# Swapping side chains on a minibinder for PspE

The starting design was a 79-residue minibinder with two helices, set against the thiosulfate sulfurtransferase PspE from Bacteroidota. Every structure and every gain, loss or tie described here was computed, not measured.

Target: MQRLFLSLLFLMSVMTLRAQVYDLEPGIFLQMIEANPHAQVLDLRDPLEFEYRHIPGAVNIQPASVYFLEEVRNQLSASDTLYIYCRMGKSTKEVTQLLLDNGYRVIFNLRGGSVAWDAHLDKERRRKKR

Starting binder: QHFFYFFDLFFLLFFLFFHILAEIKQQIIAQMVKELQQDYQELNQLNQQGGRRARRIRRRIRRRIRRKIRELIRVLQLF

The predicted pose of the binder on its target:
């Protein structure tokens, strides 16, 4: 009895795996998605923003939906890395924690959101012209 | 009853082994991301500079970033 209880406590202590969230600059974020044709990209923005323009291959799922977690699990595997972004990069903290609590272990967040991504693309376009 | 202790020990060692492998993978990823972000910061500082020497250094840093990204993608796919 006592030895089994101590073994369970030790196992629970060891089973605390560190889930990791990394905030990536737009240039790195974009290059990682371009280098990985199987990248799982989650767009948290309003559907109208998504329809207007989005990162190619992204899946649009709103956090306010009652079915948010179910939809994410149906379309995006927890066994693989998840790339996530919102409009400005501020609203991902609660969503990221929810995903970590539900088996998503490695999450890359787009620093500054789609606004920063748009600005990065404009900067790269000007750089290439030079 | 000793038979049950054997299964308990077996599962404990199995989960410990799996946990250690996952921790090692996460440590490698964390280090690679840190290095990528440092390289990107170096690139951004040099973007304020003109001249042939600065352009050559920027090209080298961009090439290094691309290589490290490919390696990070491989590590992410290890399981």
């Amino acid at each position: 009895m006592q030895r089994l209880f101590l073994s369970l406590l030790f196992l629970m202590s060891v089973m605390t795996l560190r889930a990791q969230v990394y905030d990536l600059e737009p240039g790195i974020f974009l290059q990682m998605i371009e280098a990985n044709p199987h990248a799982q990209v989650l767009d948290l923005r309003d559907p109208l923003e998504f329809e207007y323009r989005h990162i190619p291959g992204a899946v649009n799922i709103q956090p306010a939906s009652v079915y948010f977690l179910e939809e994410v699990r149906n379309q995006l595997s927890a066994s693989d890395t998840l790339y996530i972004y919102c409009r400005m990069g501020k609203s991902t903290k609660e969503v990221t924690q929810l995903l970590l609590d539900n088996g998503y272990r490695v999450i890359f967040n787009l620093r500054g959101g789609s606004v920063a991504w748009d600005a990065h693309l404009d900067k790269e376009r000007r750089r290439k012209k030079r | 009853q000793h038979f049950f202790y054997f299964f308990d020990l077996f599962f404990l060692l199995f989960f410990l082994f799996f946990h250690i492998l996952a921790e090692i993978k996460q440590q490698i990823i964390a280090q690679m991301v840190k290095e990528l972000q440092q390289d990107y910061q170096e690139l951004n500082q040099l973007n304020q500079q003109g001249g042939r020497r600065a352009r050559r250094i920027r090209r080298r840093i961009r090439r290094r970033i691309r290589r490290k990204i490919r390696e990070l993608i491989r590590v992410l796919q290890l399981f």

The binder's first helix ran past the target's M15 to Q20, laid I29, A30 and V33 against target Y22, and reached target E25, G27 and I28 with Y40. On the second helix, I69, L72 and I73 gathered around target M32, while L76 met target F108. This design was the first baseline, the best so far against which a mutant was judged.

## Q26->N and L76->Y

Binder Q26 hydrogen-bonded to the backbone of target R18 and touched Q20, while binder L76 rested on target F108. As far as binding goes, the pair was predicted to be strongly detrimental. The shorter asparagine kept Q20 but lost the bond, and the tyrosine left F108 for target T81 and V106. Either swap could have been responsible.

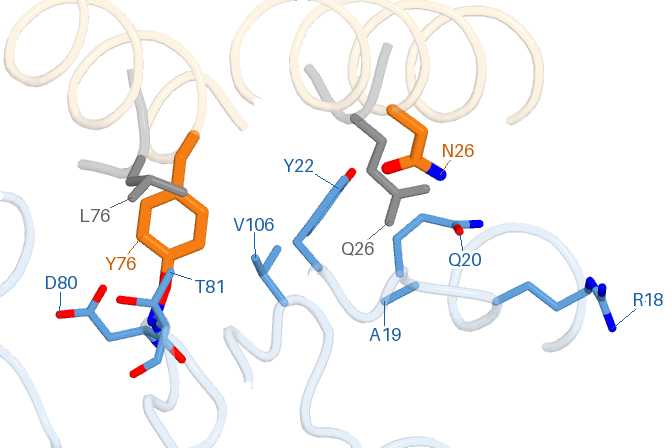
Q26->N and L76->Y near target R18, Q20, T81 and V106, with old side chains gray, new ones orange and target residues blue. Here and below, any dashes link polar atoms that lie close in one sampled model; the discussion ignores those that don't recur across predictions.

## R62->E and F79->A

Binder R62 lay against target R127, positive beside positive, and F79 had no lasting contact. I read the prediction as a non-event for binding. The glutamate only grazed R127 and the alanine stayed clear of the target. Reversing the charge produced no salt bridge, which may be why it brought no benefit.

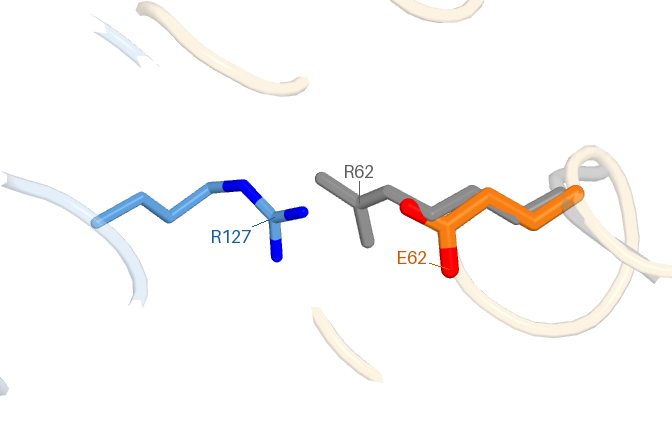
R62->E beside target R127.

## H19->R and L76->A

Binder H19 touched target V14 and L17, and L76 sat on target F108. In simulations, this mutant bound about as favorably as the baseline. The arginine reached target M12 and T16, bonding to the M12 backbone, and the alanine still met F108. Binder Q26 and Q37 lost their original hydrogen bonds, so gains and losses may have cancelled.

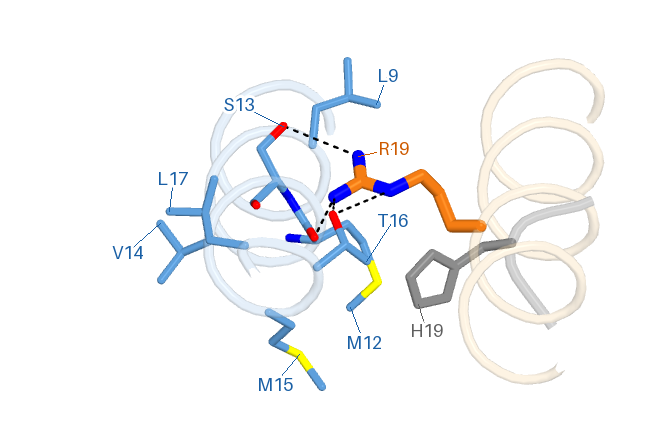
H19->R with target M12, V14, T16 and L17.

## L12->F and Q37->K

Binder L12 brushed target S7 and L11, while Q37 hydrogen-bonded to the backbone of target D23. The computed verdict on these swaps: likely on par with the baseline. The phenylalanine found no stable partner. The lysine preserved the D23 bond, perhaps the main job here, though it brought its positive charge near target R111.

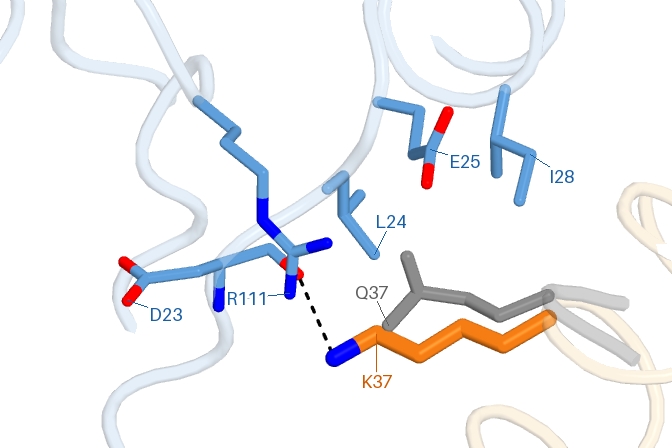
Q37->K near target D23 and R111.

## I69->M

Binder I69 nestled among target I28, Q31 and M32. Carrying methionine there, the binder was impaired in predicted binding. The same neighbors remained, but binder I73 lost target M32 and binder R62 lost target R127. Possibly the branched, stiffer isoleucine seated the helix better than a flexible methionine could.

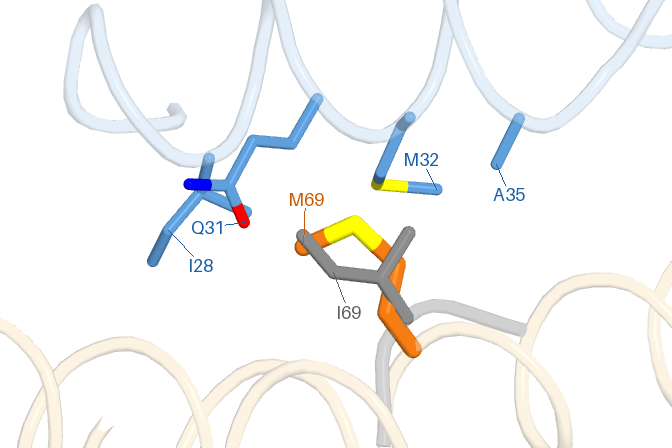
I69->M among target I28, Q31 and M32.

## L12->N and L16->W

Binder L12 skimmed target S7 and L11, and L16 had no regular partner. For binding the target, the combination was computed to be neutral. The asparagine made glancing contact with target L6, S7 and F10, and the tryptophan with F10 alone. Both positions seemed too peripheral for size or polarity to matter much.

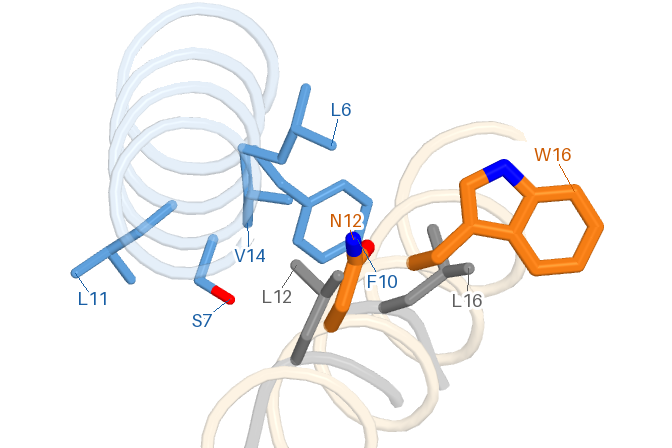
L12->N and L16->W near target L6, S7, F10 and L11.

## Q27->N and I73->K

Binder Q27 just reached target R18, whereas I73 leaned on target M32 and N36. The way I see it, this was a loss for predicted binding. The asparagine drifted out of contact, and the lysine traded isoleucine's packing for a hydrogen bond to the backbone of target A35. Uncovering the greasy M32 is a plausible cost, though neither swap was tested alone.

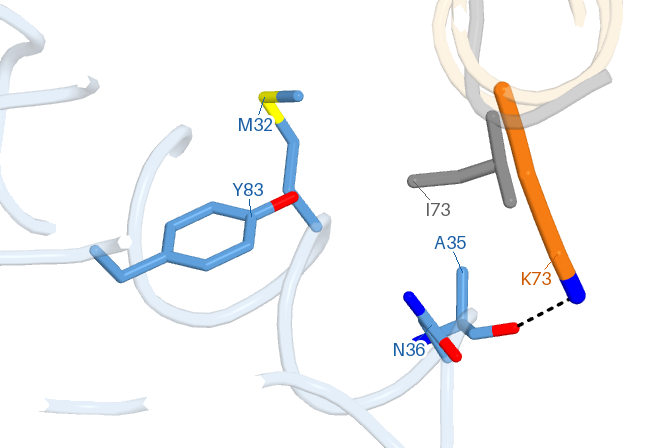
I73->K with target M32, A35 and N36.

## Y40->Q and L76->A

Binder Y40 lay across target E25, G27 and I28, with L76 against target F108. The modelled complex was more favorable than the baseline, and both swaps were carried forward.

The glutamine kept E25 and I28 and hydrogen-bonded to target Q31, while the alanine held on to F108. The whole binder shifted, bringing its V33 onto target L24, Q37 onto target E25 and L72 onto target F108, although Q26 and Q37 gave up their bonds to the target's R18 and D23 backbones. Smaller side chains may have let the helices settle differently. L76->A had already appeared in a neutral pair, but that does not isolate Y40->Q as the cause.

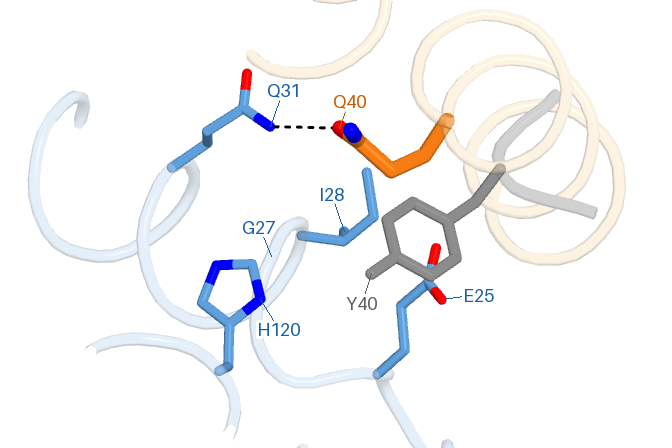
Y40->Q beside target E25, G27, I28 and Q31.

## I65->W and I73->Q

In the new baseline, binder I65 grazed target I28 and Q31, and I73 covered target M32, A35 and N36. With these swaps, the prediction was a far poorer binder. The tryptophan spread over target G27, I28 and Q31. The glutamine still touched M32 and hydrogen-bonded to its backbone and to target Y83, yet binder Q37 lost its hold on target L24 and E25. Added bulk at 65, polarity at 73, or both may have unsettled the fit.

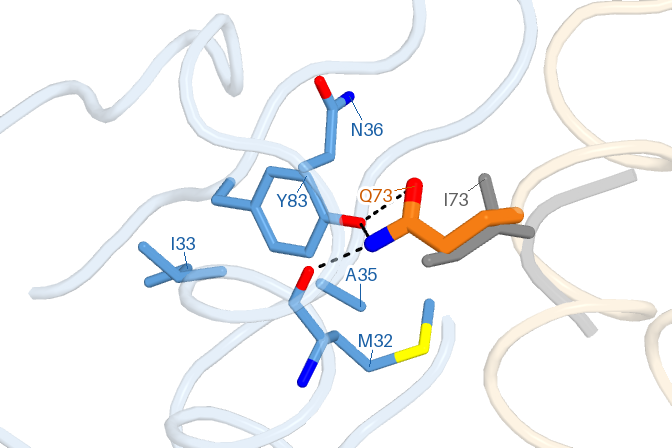
I73->Q with target M32, A35, N36 and Y83.

## Q37->N

Binder Q37 touched target L24 and E25 and hydrogen-bonded to the E25 backbone. With asparagine in its place, modelled binding improved, and this mutant became the baseline.

N37 bonded to the backbones of both D23 and E25 on the target. An amide can donate and accept hydrogen bonds, and the shorter one apparently suited the spacing of this stretch. Binder F15, Q40 and I65 also picked up target L9, G27 and I28, respectively, though Q40 lost its bond to target Q31.

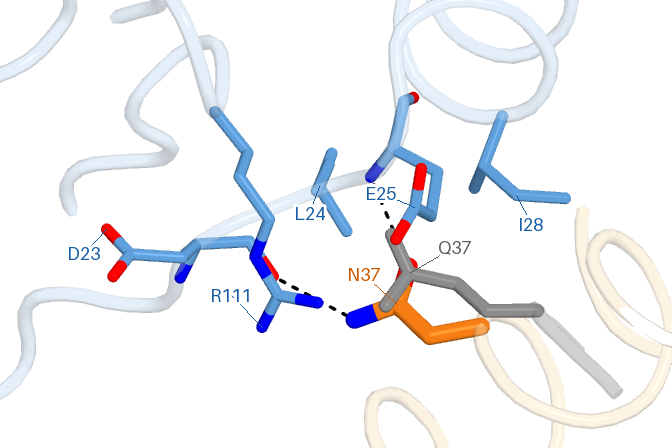
Q37->N against target D23, L24 and E25.

## I29->Q and N47->H

Binder I29 pressed against target Y22, and N47 against target R127. As far as predicted binding goes, the pair was detrimental. The glutamine stayed on Y22, but the histidine made only faint contact with R127, and binder Q40 slipped off target G27. Either altered contact might have been the cost.

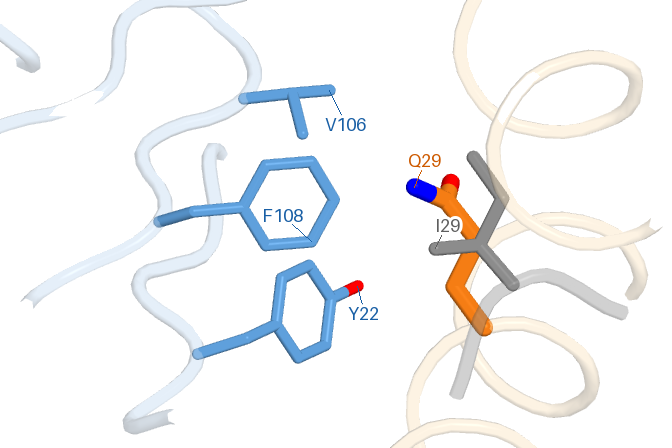
I29->Q near target Y22, V106 and F108.

## I29->Q alone

This time binder I29, on target Y22, was swapped by itself. I count the computed result as a loss for binding, so N47->H was not needed to explain the previous drop. Glutamine again touched Y22, but a polar amide is probably a poorer partner for that aromatic ring than isoleucine's hydrocarbon.

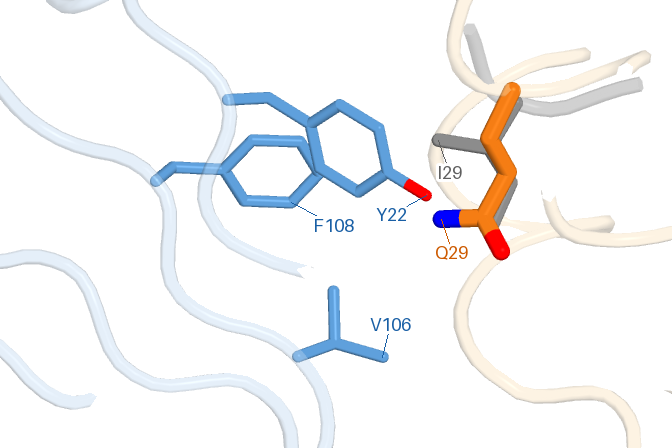
The single swap I29->Q beside target Y22.

## L16->V

Binder L16 had no persistent contact with the target. In simulations, the valine mutant bound about as well as the baseline. Valine made no lasting contact either, consistent with a position outside the working interface. Binder F15 let go of target L9 at no evident cost.

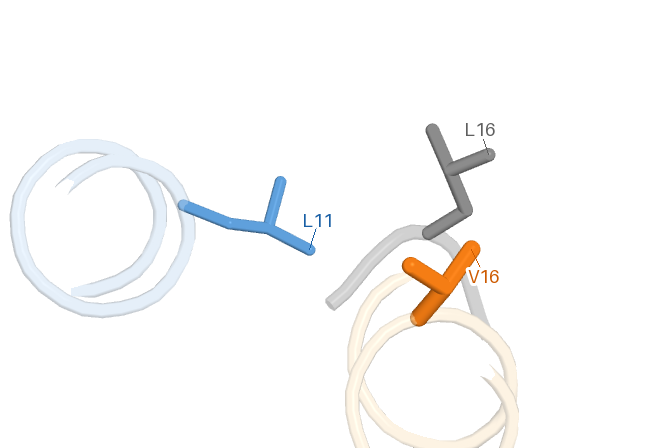
L16->V near target L11.

## Q41->K

Binder Q41 hydrogen-bonded to target E25. Lysine in this spot: predicted to be level with the baseline. It formed a salt bridge with E25 but also approached the positive target R111. That repulsion may have offset the attraction, or the bridge may have been worth little more than the bond it replaced.

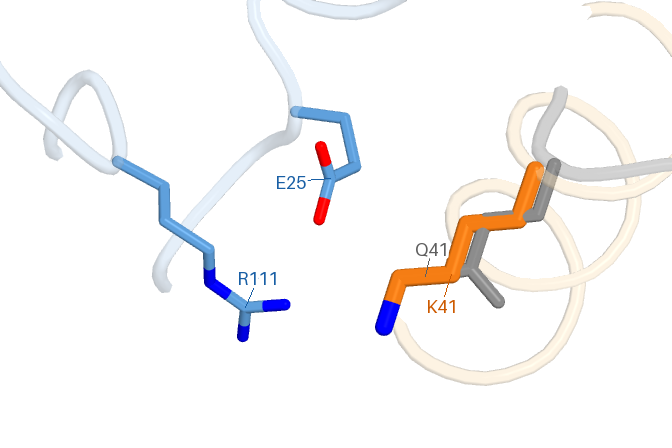
Q41->K with target E25 and R111.

## H19->Y and A22->Q

By now, neither H19 nor A22 of the binder held a steady contact. Carrying both swaps, the binder was essentially unchanged in expected binding. The tyrosine brushed target V14 and R18, and the glutamine brushed target R105, presumably too lightly to count.

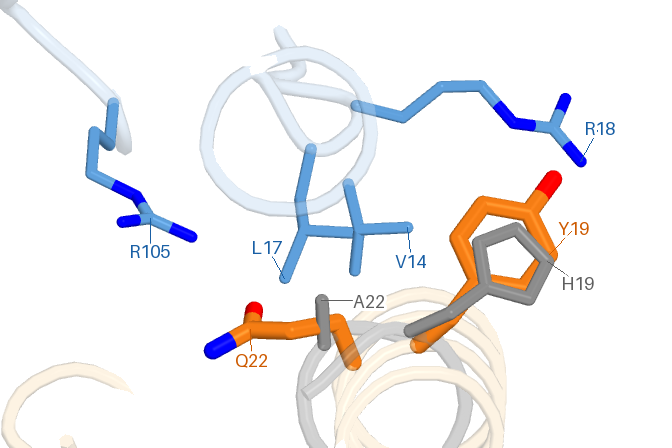
H19->Y and A22->Q near target V14, R18 and R105.

## L9->Y

The binder's own L9 made no sustained contact with the target. For modelled binding, the swap was neutral. The tyrosine also went without a partner, suggesting again that this end of the helix contributed little.

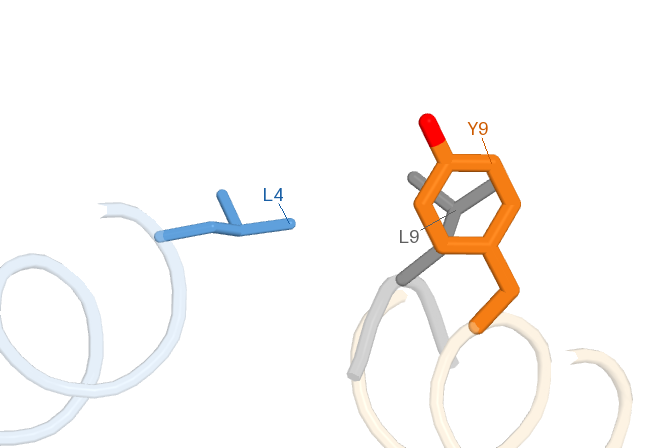
Binder L9->Y near target L4.

## A76->V

Binder A76 sat against target F108. To my reading, the swap made no real difference to predicted binding, and alanine stayed. Valine also met F108, while binder L72 lost its contact with that ring, so the extra bulk may simply have redistributed the packing.

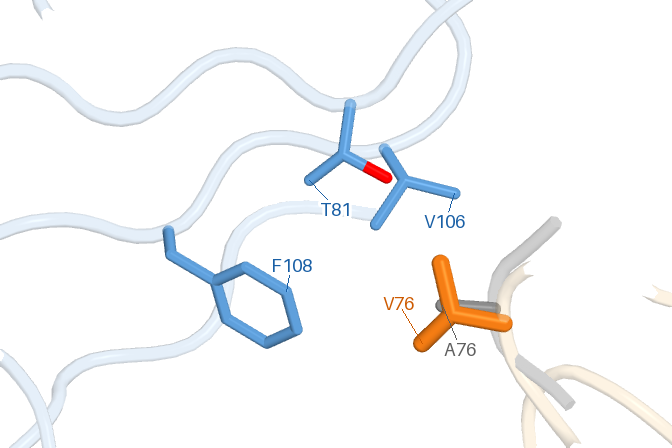
A76->V near target T81, V106 and F108.

## The final design and what PspE wants

The best design carried Q37->N, Y40->Q and L76->A. It was predicted to bind better than the start, with a confidently modelled interface.

Final binder: QHFFYFFDLFFLLFFLFFHILAEIKQQIIAQMVKELNQDQQELNQLNQQGGRRARRIRRRIRRRIRRKIRELIRVAQLF

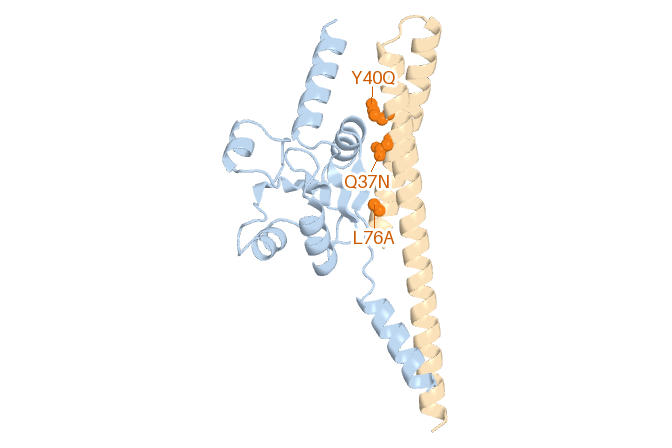
The final complex, with the target pale blue, the binder pale orange and the side chains that differ from the start as orange spheres.

The predictions favor hydrophobic side chains over the target's Y22 and its I28 and M32 patch. Binder I29 and V33 covered Y22, while I65, I69, L72 and I73 covered the patch. Isoleucine beat glutamine at 29 and methionine at 69, and both mutants with a polar residue at 73 fared worse, though each carried a second swap.

Along the target's D23 to I28 stretch, the predictions favor amides: asparagine at binder position 37 to bond with the backbone, and glutamine at 40, which arrived together with alanine at 76. Facing target F108, position 76 accepted alanine or valine.

The two steep predicted losses argue for caution with tyrosine at 76, tryptophan at 65, asparagine at 26 and glutamine at 73, although none was isolated. Mutants with new charges at binder positions 37, 41 and 62 gained nothing, nor did those altered at 9, 12, 16, 19 and 22. Here the predictions favor keeping the hydrophobic contacts and matching side-chain length to the target's backbone over simply adding bulk or charge.